# Substitutions in a minibinder against a fungal thioesterase domain

The target was a thioesterase domain-containing protein from Dikarya, possibly a single domain of it.

Target sequence: MALEVLKSRRRGDYNFALEYRTRWSDNDMYHHMNNSVYYYLFDSVVNTYLIKHCALHPPTSLDIGLVVHSHCNYFAPVEFPAVVDLALRVNKLGKSSVTYEIGVFEQGQEEVKAVGEFIHVFVDRESRRPRKDGMTEALKTGLEKLVVEKSKL

Starting binder sequence: GVPIEFDDDHYKIVGQVYYEEDEDGNKSYVYLLYIYDKDDDDEDNYYESYIYEYYDKDDNLINSDLEYQ

Co-folded model of the target and the binder:
Amino acid sequence: MALEVLKSRRRGDYNFALEYRTRWSDNDMYHHMNNSVYYYLFDSVVNTYLIKHCALHPPTSLDIGLVVHSHCNYFAPVEFPAVVDLALRVNKLGKSSVTYEIGVFEQGQEEVKAVGEFIHVFVDRESRRPRKDGMTEALKTGLEKLVVEKSKL
Amino acid sequence: GVPIEFDDDHYKIVGQVYYEEDEDGNKSYVYLLYIYDKDDDDEDNYYESYIYEYYDKDDNLINSDLEYQ
Repeated sequence: MALEVLKSRRRGDYNFALEYRTRWSDNDMYHHMNNSVYYYLFDSVVNTYLIKHCALHPPTSLDIGLVVHSHCNYFAPVEFPAVVDLALRVNKLGKSSVTYEIGVFEQGQEEVKAVGEFIHVFVDRESRRPRKDGMTEALKTGLEKLVVEKSKL
Repeated sequence: GVPIEFDDDHYKIVGQVYYEEDEDGNKSYVYLLYIYDKDDDDEDNYYESYIYEYYDKDDNLINSDLEYQ
């Protein structure tokens, strides 16, 4: 995805969001949100959606989302103190794979601060391989609600 | 390690998984994966990811980490 497209993201480009109030400990020595914190937040918003809307039950589910890739494009720093919106969409939904996009927005500002990409492969907890029929119907149905058409020009 | 392959509509993923269990029943999985995006025009492009997961004897996740190149 071209960086120009990602930098132009707005909250309306996403179908789900979580609010997060930043903590003092989130910041690096430059008083900006530490890069590693962004990845923790991506993991949090993704798993929140999976639990609430895809019937994922982490203590007992036999399916796990193996994170096989993550990346973040940083357009502007999140400064402390802030309240951010962690906005979520699905760019690609395969038989066992999901490509999520997360937009990080600071409340009161329209411009996206960062856009992350996060790839899950859903595997059986025991075998560590995708199921023959792919992800569960609950996962598929819940994730389909986040799918957004590519190239809305 | 044990060869591992995931293949679906959007990605081809190949690599190795290394599994160890210590004498207390704690388990570690280490993955080295090459991820090929089927939607990329350059079919030689890939991501390389190193994944570490560590579980206690009751299969509770203790620690995980993801590195990529």

All structures and effects described here came from a computer model's assessment of the interface, and none was measured.

## The loop between binder strands 1 and 2, and its neighbours

The first candidate changed binder Asp8 to Asn, Tyr11 to Phe and Tyr31 to Met, and was predicted to bind far worse than the starting design, which remained the baseline. The model could not place it reliably. Asp8 had hydrogen-bonded to target Lys95, Ser96 and Ser97, Tyr11 had hydrogen-bonded to target Thr99, and Tyr31 had rested on target Leu66. Losing a charge, a hydroxyl or a ring could each have contributed.

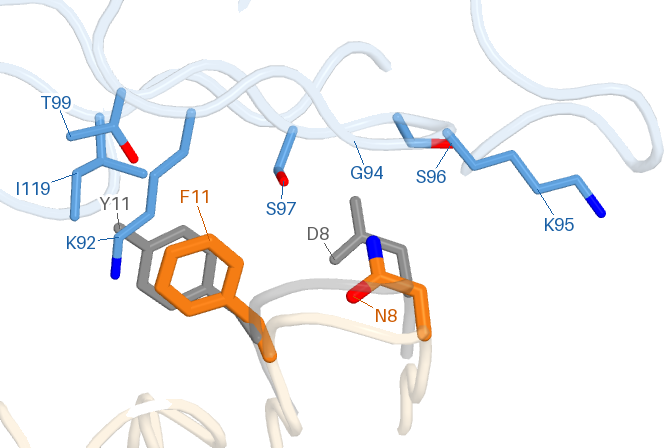
Tyr11 to Phe and Asp8 to Asn laid onto the earlier pose near target Lys95, Ser97 and Thr99, with old side chains gray, new ones orange and target residues blue. Dashes in these pictures mark polar contacts in a single prediction; the text goes by what most predictions agree on, which may be fewer bonds.

With His10 to Leu, Tyr11 to Asp and Glu53 to Asp, predicted binding was about unchanged, and the baseline stood. The binder shifted: position 10 moved from target Lys92 to target Arg128, and position 53 traded a salt bridge with that arginine for a hydrogen bond to target Ser97. Asp11 found no stable partner. New contacts, including binder Val17 on target Val68, may have compensated.

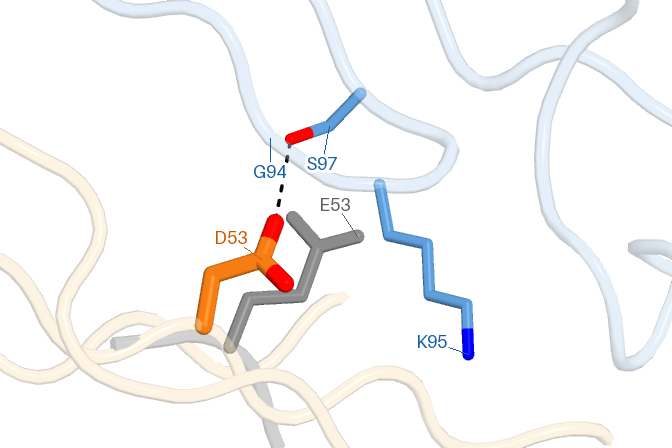
Glu53 to Asp near target Gly94, Lys95 and Ser97, with the old binder laid onto the new pose.

Next came Val2 to Glu, His10 to Phe and Ser64 to Gln. The modelled interaction got stronger, and this candidate became the baseline. His10 had packed only against target Lys92, whereas in a shifted pose Phe10 also covered target Leu93, Gly94 and Lys152. A nonpolar ring suits backbone surfaces and the hydrocarbon stems of lysines. Position 2 still only grazed target Arg129 and position 64 had no persistent contact, so Phe10 was a plausible but unproven cause.

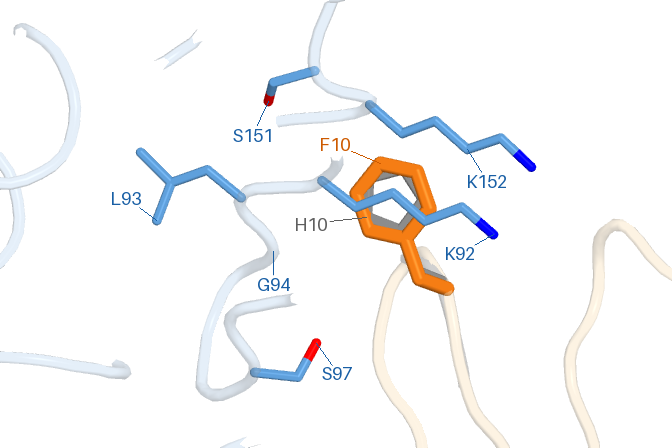
His10 to Phe beside target Lys92, Leu93, Gly94 and Lys152.

Asp8 to Gln, tried alone, made predicted binding much weaker and was discarded. The binder adopted a different pose, in which Gln8 had no lasting contact. Aspartate's short, charged side chain had accepted hydrogen bonds from the backbone of target residues 95 to 97, an arrangement that a longer, neutral amide probably could not reproduce.

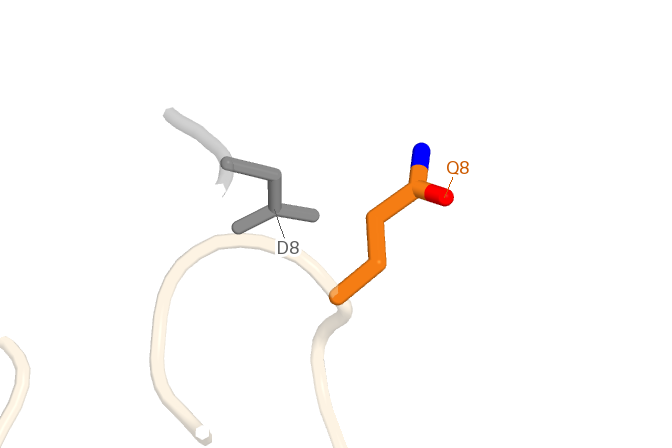
Asp8 to Gln with the old binder laid onto the new pose, where no target residue is near enough to be drawn.

## Packing along the binder's strands

Phe6 to Ile, in strand 1, strengthened the modelled interaction and gave a new baseline. Both side chains packed on target Val121 and Pro130, so the difference appeared nearby: binder Asp8 now nestled against target Ser96 and Ser97, and binder Asp9 against target Gly94, although binder Leu33 lost its packing on target Val68. The smaller isoleucine may have let the loop settle closer.

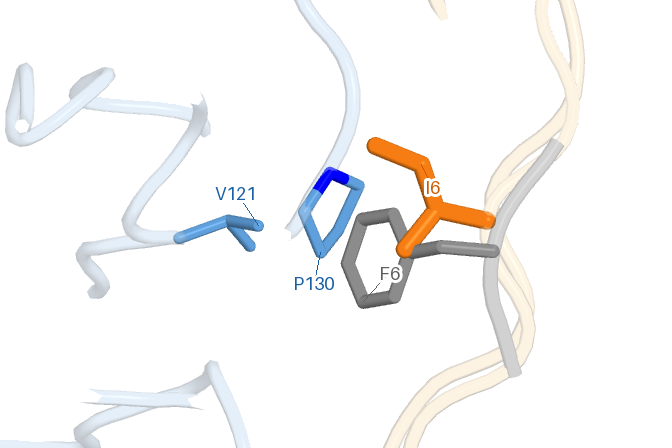
Phe6 to Ile next to target Val121 and Pro130.

A candidate carrying only Ile51 to Tyr was predicted to bind far worse and was set aside. Ile51, in strand 4, had lain against target Leu66, and no dependable pose emerged without it. A large ring with a polar tip was probably a poor fit for this nonpolar contact between strands.

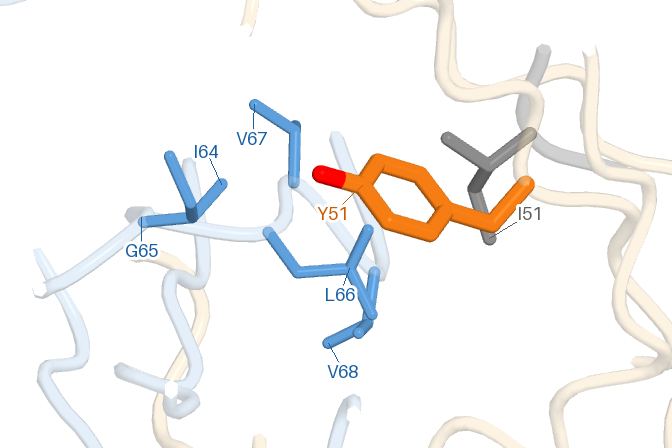
Ile51 to Tyr laid onto the earlier pose beside target Leu66, Val67 and Val68.

Combining Glu2 to Val, Ile6 to Phe and Gln64 to Tyr weakened predicted binding sharply, leaving the baseline in place. Val2 merely brushed target Arg129. Phe6 spread onto target Ser96 and Ser97, while binder Asp8 stopped packing on them, suggesting competition for space. In the baseline, Gln64 had come to hydrogen-bond with the backbone of target Gly65 and Val67. Tyr64 kept only the Val67 bond, and packed on that residue instead of target Leu66.

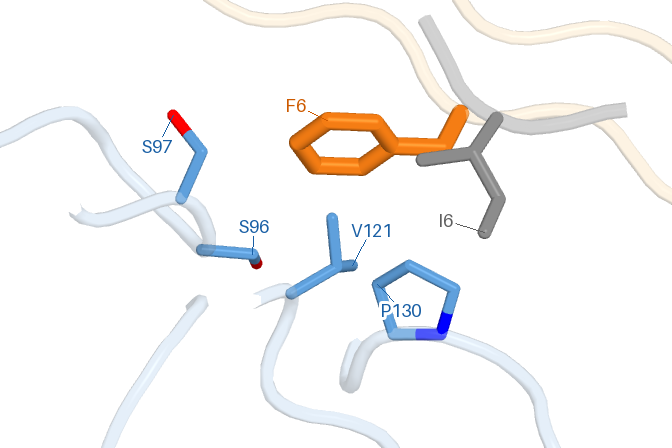
Ile6 to Phe among target Ser96, Ser97, Val121 and Pro130.

After Tyr31 to Phe, Ile35 to Leu and Tyr47 to Met, the modelled interaction was much weaker, and the substitutions were dropped. The original residues had packed on target Leu66 and Arg128, Val68, and His69, respectively. The pose moved, none of the replacements held a contact, and binder Gln64 lost its bond to target Gly65. Staying hydrophobic was apparently not enough, though no single substitution could be blamed.

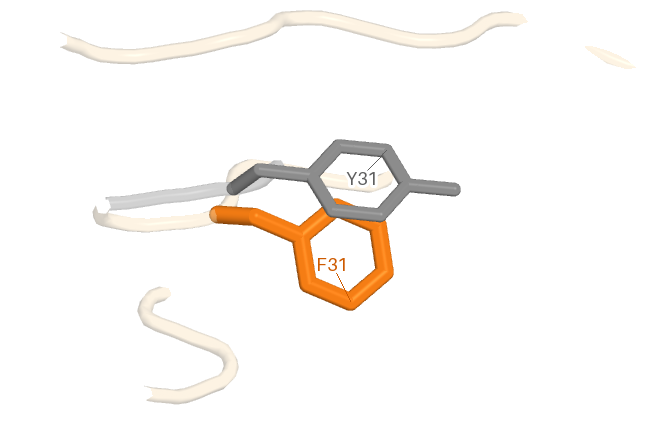
Tyr31 to Phe with the old binder laid onto the new pose, and no target residue within drawing distance.

The candidate with Asp8 to Gly, Asp9 to Trp and Leu33 to Asn was predicted to bind much worse and was not kept. Its placement was uncertain. Leu33 had only skimmed target Leu66 and Val68, while Asp9 had packed on target Gly94. Glycine has no side chain to replace Asp8's hydrogen bonds, so that loss may have mattered, as it did with glutamine.

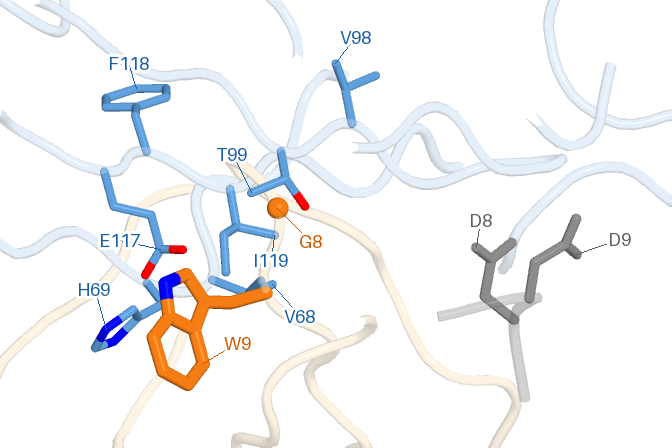
Asp8 to Gly and Asp9 to Trp laid onto the earlier pose, with target Val68, His69, Thr99 and Ile119 among the residues drawn.

## Binder strand 5 and the contacts with target Arg128 and Lys92

Predicted binding was stronger with Leu32 to Lys, Asp65 to Glu and Tyr68 to Gln, and all three entered the baseline. Positions 32 and 65 made no sustained target contact before or after. Tyr68 had leaned on target Tyr39 and Ser70, whereas Gln68 packed on target His69 and hydrogen-bonded to it and to the backbone of target Ser70. An amide can both donate and accept hydrogen bonds, which may have suited this polar spot, but it was not tested alone. Binder Ile51 also gained packing on target Val67.

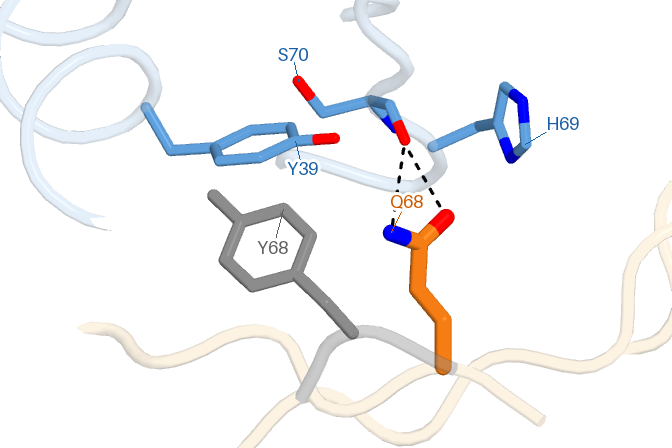
Tyr68 to Gln near target Tyr39, His69 and Ser70.

Tyr29 to Val, Leu33 to Ile and Glu53 to Gln together made the modelled interaction far weaker, so the baseline was retained. No trustworthy pose resulted. Leu33 had hardly touched target Val68, but Tyr29 had packed on target Arg128 and Glu53 had formed a salt bridge with it. Removing both a ring and a negative charge from around that arginine was a plausible cause.

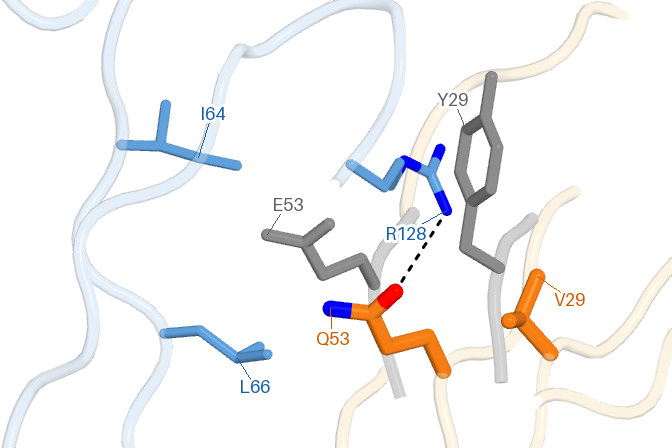
Glu53 to Gln and Tyr29 to Val near target Ile64, Leu66 and Arg128.

For Ile35 to Val, Glu53 to Asp and Leu61 to Met, predicted binding stayed about level, and the baseline did not change. Asp53 preserved the salt bridge to target Arg128, suggesting that either acid could serve. Val35 made only faint contact with target Val68, and Met61 packed on target Ile64 in place of Leu61's packing and backbone hydrogen bond with target Pro59.

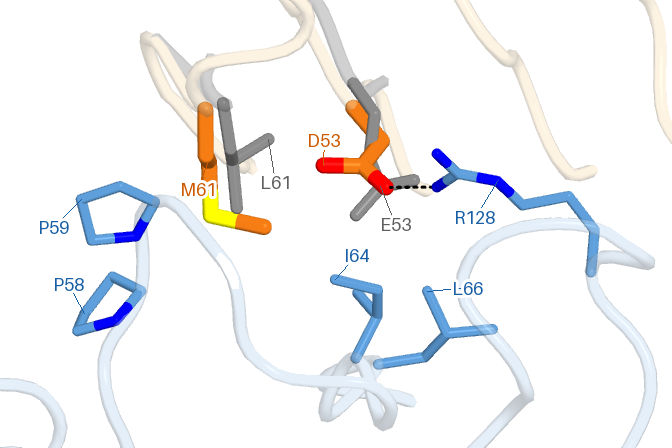
Leu61 to Met and Glu53 to Asp near target Pro59, Ile64 and Arg128.

The single substitution Asp37 to Arg was predicted to bind far worse and was rejected. Asp37 had formed a salt bridge with target Lys92, while Arg37 found no stable partner, probably because it brought a positive charge toward another. Binder Tyr31 also lost its packing on target Arg128, and binder Leu61 its bond to target Pro59.

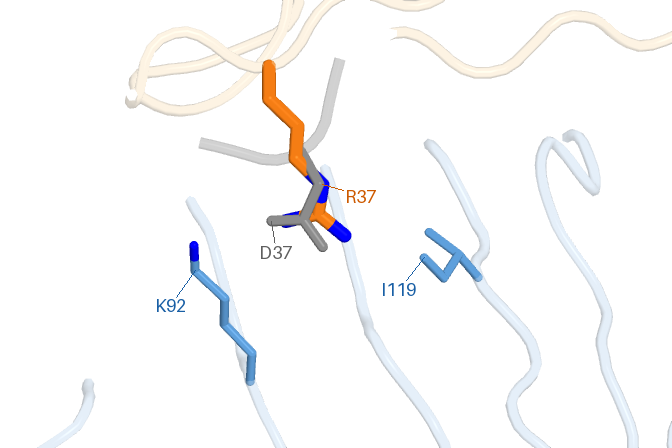
Asp37 to Arg near target Lys92 and Ile119.

With Tyr11 to Leu, Tyr55 to Glu and Gln64 to Glu, predicted binding was much weaker, and the baseline held. Leu11 only grazed target Ser97, Ile119 and Val121, and lacked the hydroxyl that had bonded to target Thr99. Glu55 replaced packing and a hydrogen bond on target Arg128 with salt bridges to target Arg125 and Arg128. Glu64 lost both backbone hydrogen bonds, perhaps because a carboxylate cannot donate one. The new charge pairs evidently did not offset the combined losses.

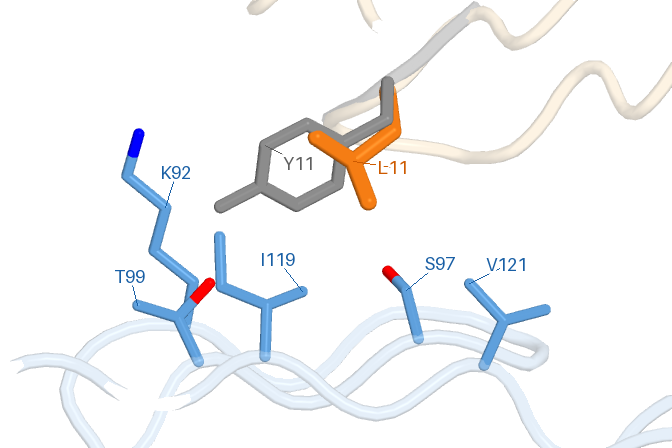
Tyr11 to Leu near target Ser97, Thr99, Ile119 and Val121.

## Contacts along target residues 92 to 97 and 66 to 70

The modelled interaction got weaker with Ile6 to Phe, Gln16 to Glu and Gln69 to Asn, which were not carried forward. Positions 16 and 69 made no persistent contact in either form. Phe6 again reached target Ser96 and Ser97 as binder Asp8 lost its packing there, consistent with crowding, and a new salt bridge from binder Glu2 to target Arg129 did not make up the difference.

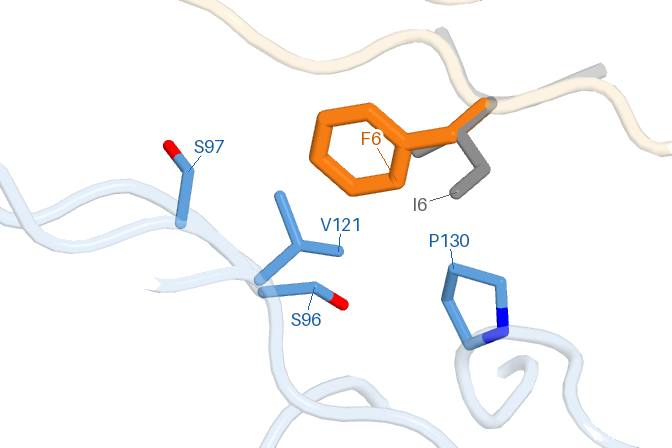
Ile6 to Phe beside target Ser96, Ser97, Val121 and Pro130.

Asp9 to Glu, Asn60 to His and Leu66 to Val gave far weaker predicted binding and were abandoned. The model found no convincing pose. Asp9 had packed on target Gly94 and bonded to the backbone of target Lys95, Asn60 had brushed target Pro59 and Thr60, and binder Leu66 had spanned target Val67, Val68 and His69. Lengthening the acid or shortening the leucine may have spoiled a close fit.

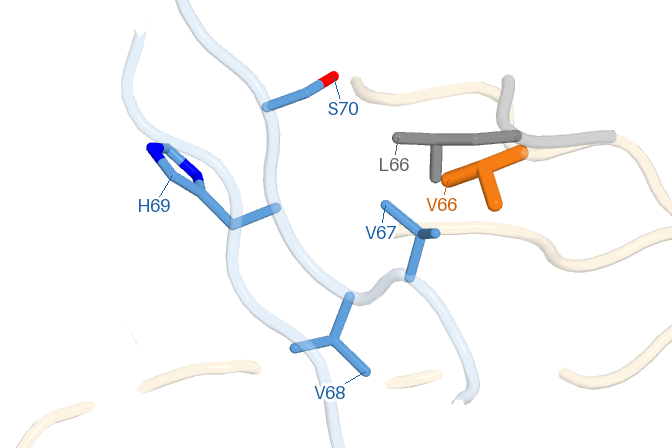
Binder Leu66 to Val laid onto the earlier pose beside target Val67, Val68, His69 and Ser70.

A candidate with Phe10 to Glu, Val17 to Ile and Gln68 to Ser was predicted to bind worse, and the baseline stayed. Glu10 gained a salt bridge to target Lys92 but gave up packing on target Leu93 and Gly94. Ser68 kept its contacts with target His69 but lost the bond to target Ser70, and Ile17 remained marginal near target Arg128 and Arg129. The lost contacts, which included binder Asp8's packing, probably outweighed the added charge pair.

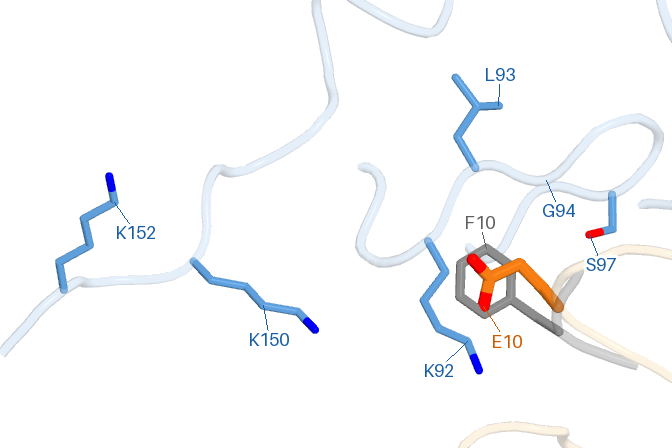
Phe10 to Glu near target Lys92, Leu93 and Gly94.

## The interface as a whole

The best design carried Val2 to Glu, Phe6 to Ile, His10 to Phe, Leu32 to Lys, Ser64 to Gln, Asp65 to Glu and Tyr68 to Gln. Its interface was confidently modelled, and it was predicted to bind far better than the starting design.

Final binder sequence: GEPIEIDDDFYKIVGQVYYEEDEDGNKSYVYKLYIYDKDDDDEDNYYESYIYEYYDKDDNLINQELEQQ

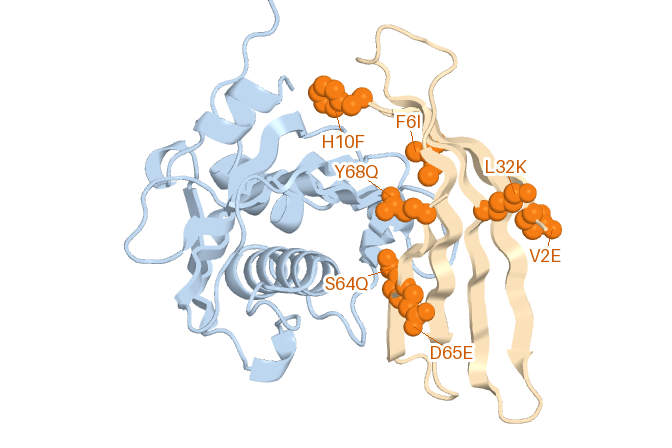
The whole final complex, with the target pale blue, the binder pale orange and the side chains that differ from the start as orange spheres.

The clearest preferences in the predictions came from single substitutions. They favored a short acid, binder Asp8, against target residues 95 to 97, and a negative charge, binder Asp37, facing target Lys92. They also favored compact hydrophobic side chains: binder Ile6 on target Val121 and Pro130, and binder Ile51 on target residues 66 to 68.

Less directly, the predictions favored a ring at binder position 10 over target residues 92 to 94, glutamines at binder positions 64 and 68 to hydrogen-bond with the target's backbone, and binder Leu66 along target residues 67 to 69. Around target Arg128 they favored tyrosines at binder positions 29, 31 and 55, with either acid at 53. Binder Tyr11 suited target Thr99 and Ile119, although one shifted pose did about as well without it.

The predictions argued against replacing binder Asp8, reversing the charge at binder position 37, and putting aromatic rings at binder positions 6 or 51. Candidates that gained salt bridges while giving up packing and hydrogen bonds were also predicted to bind worse.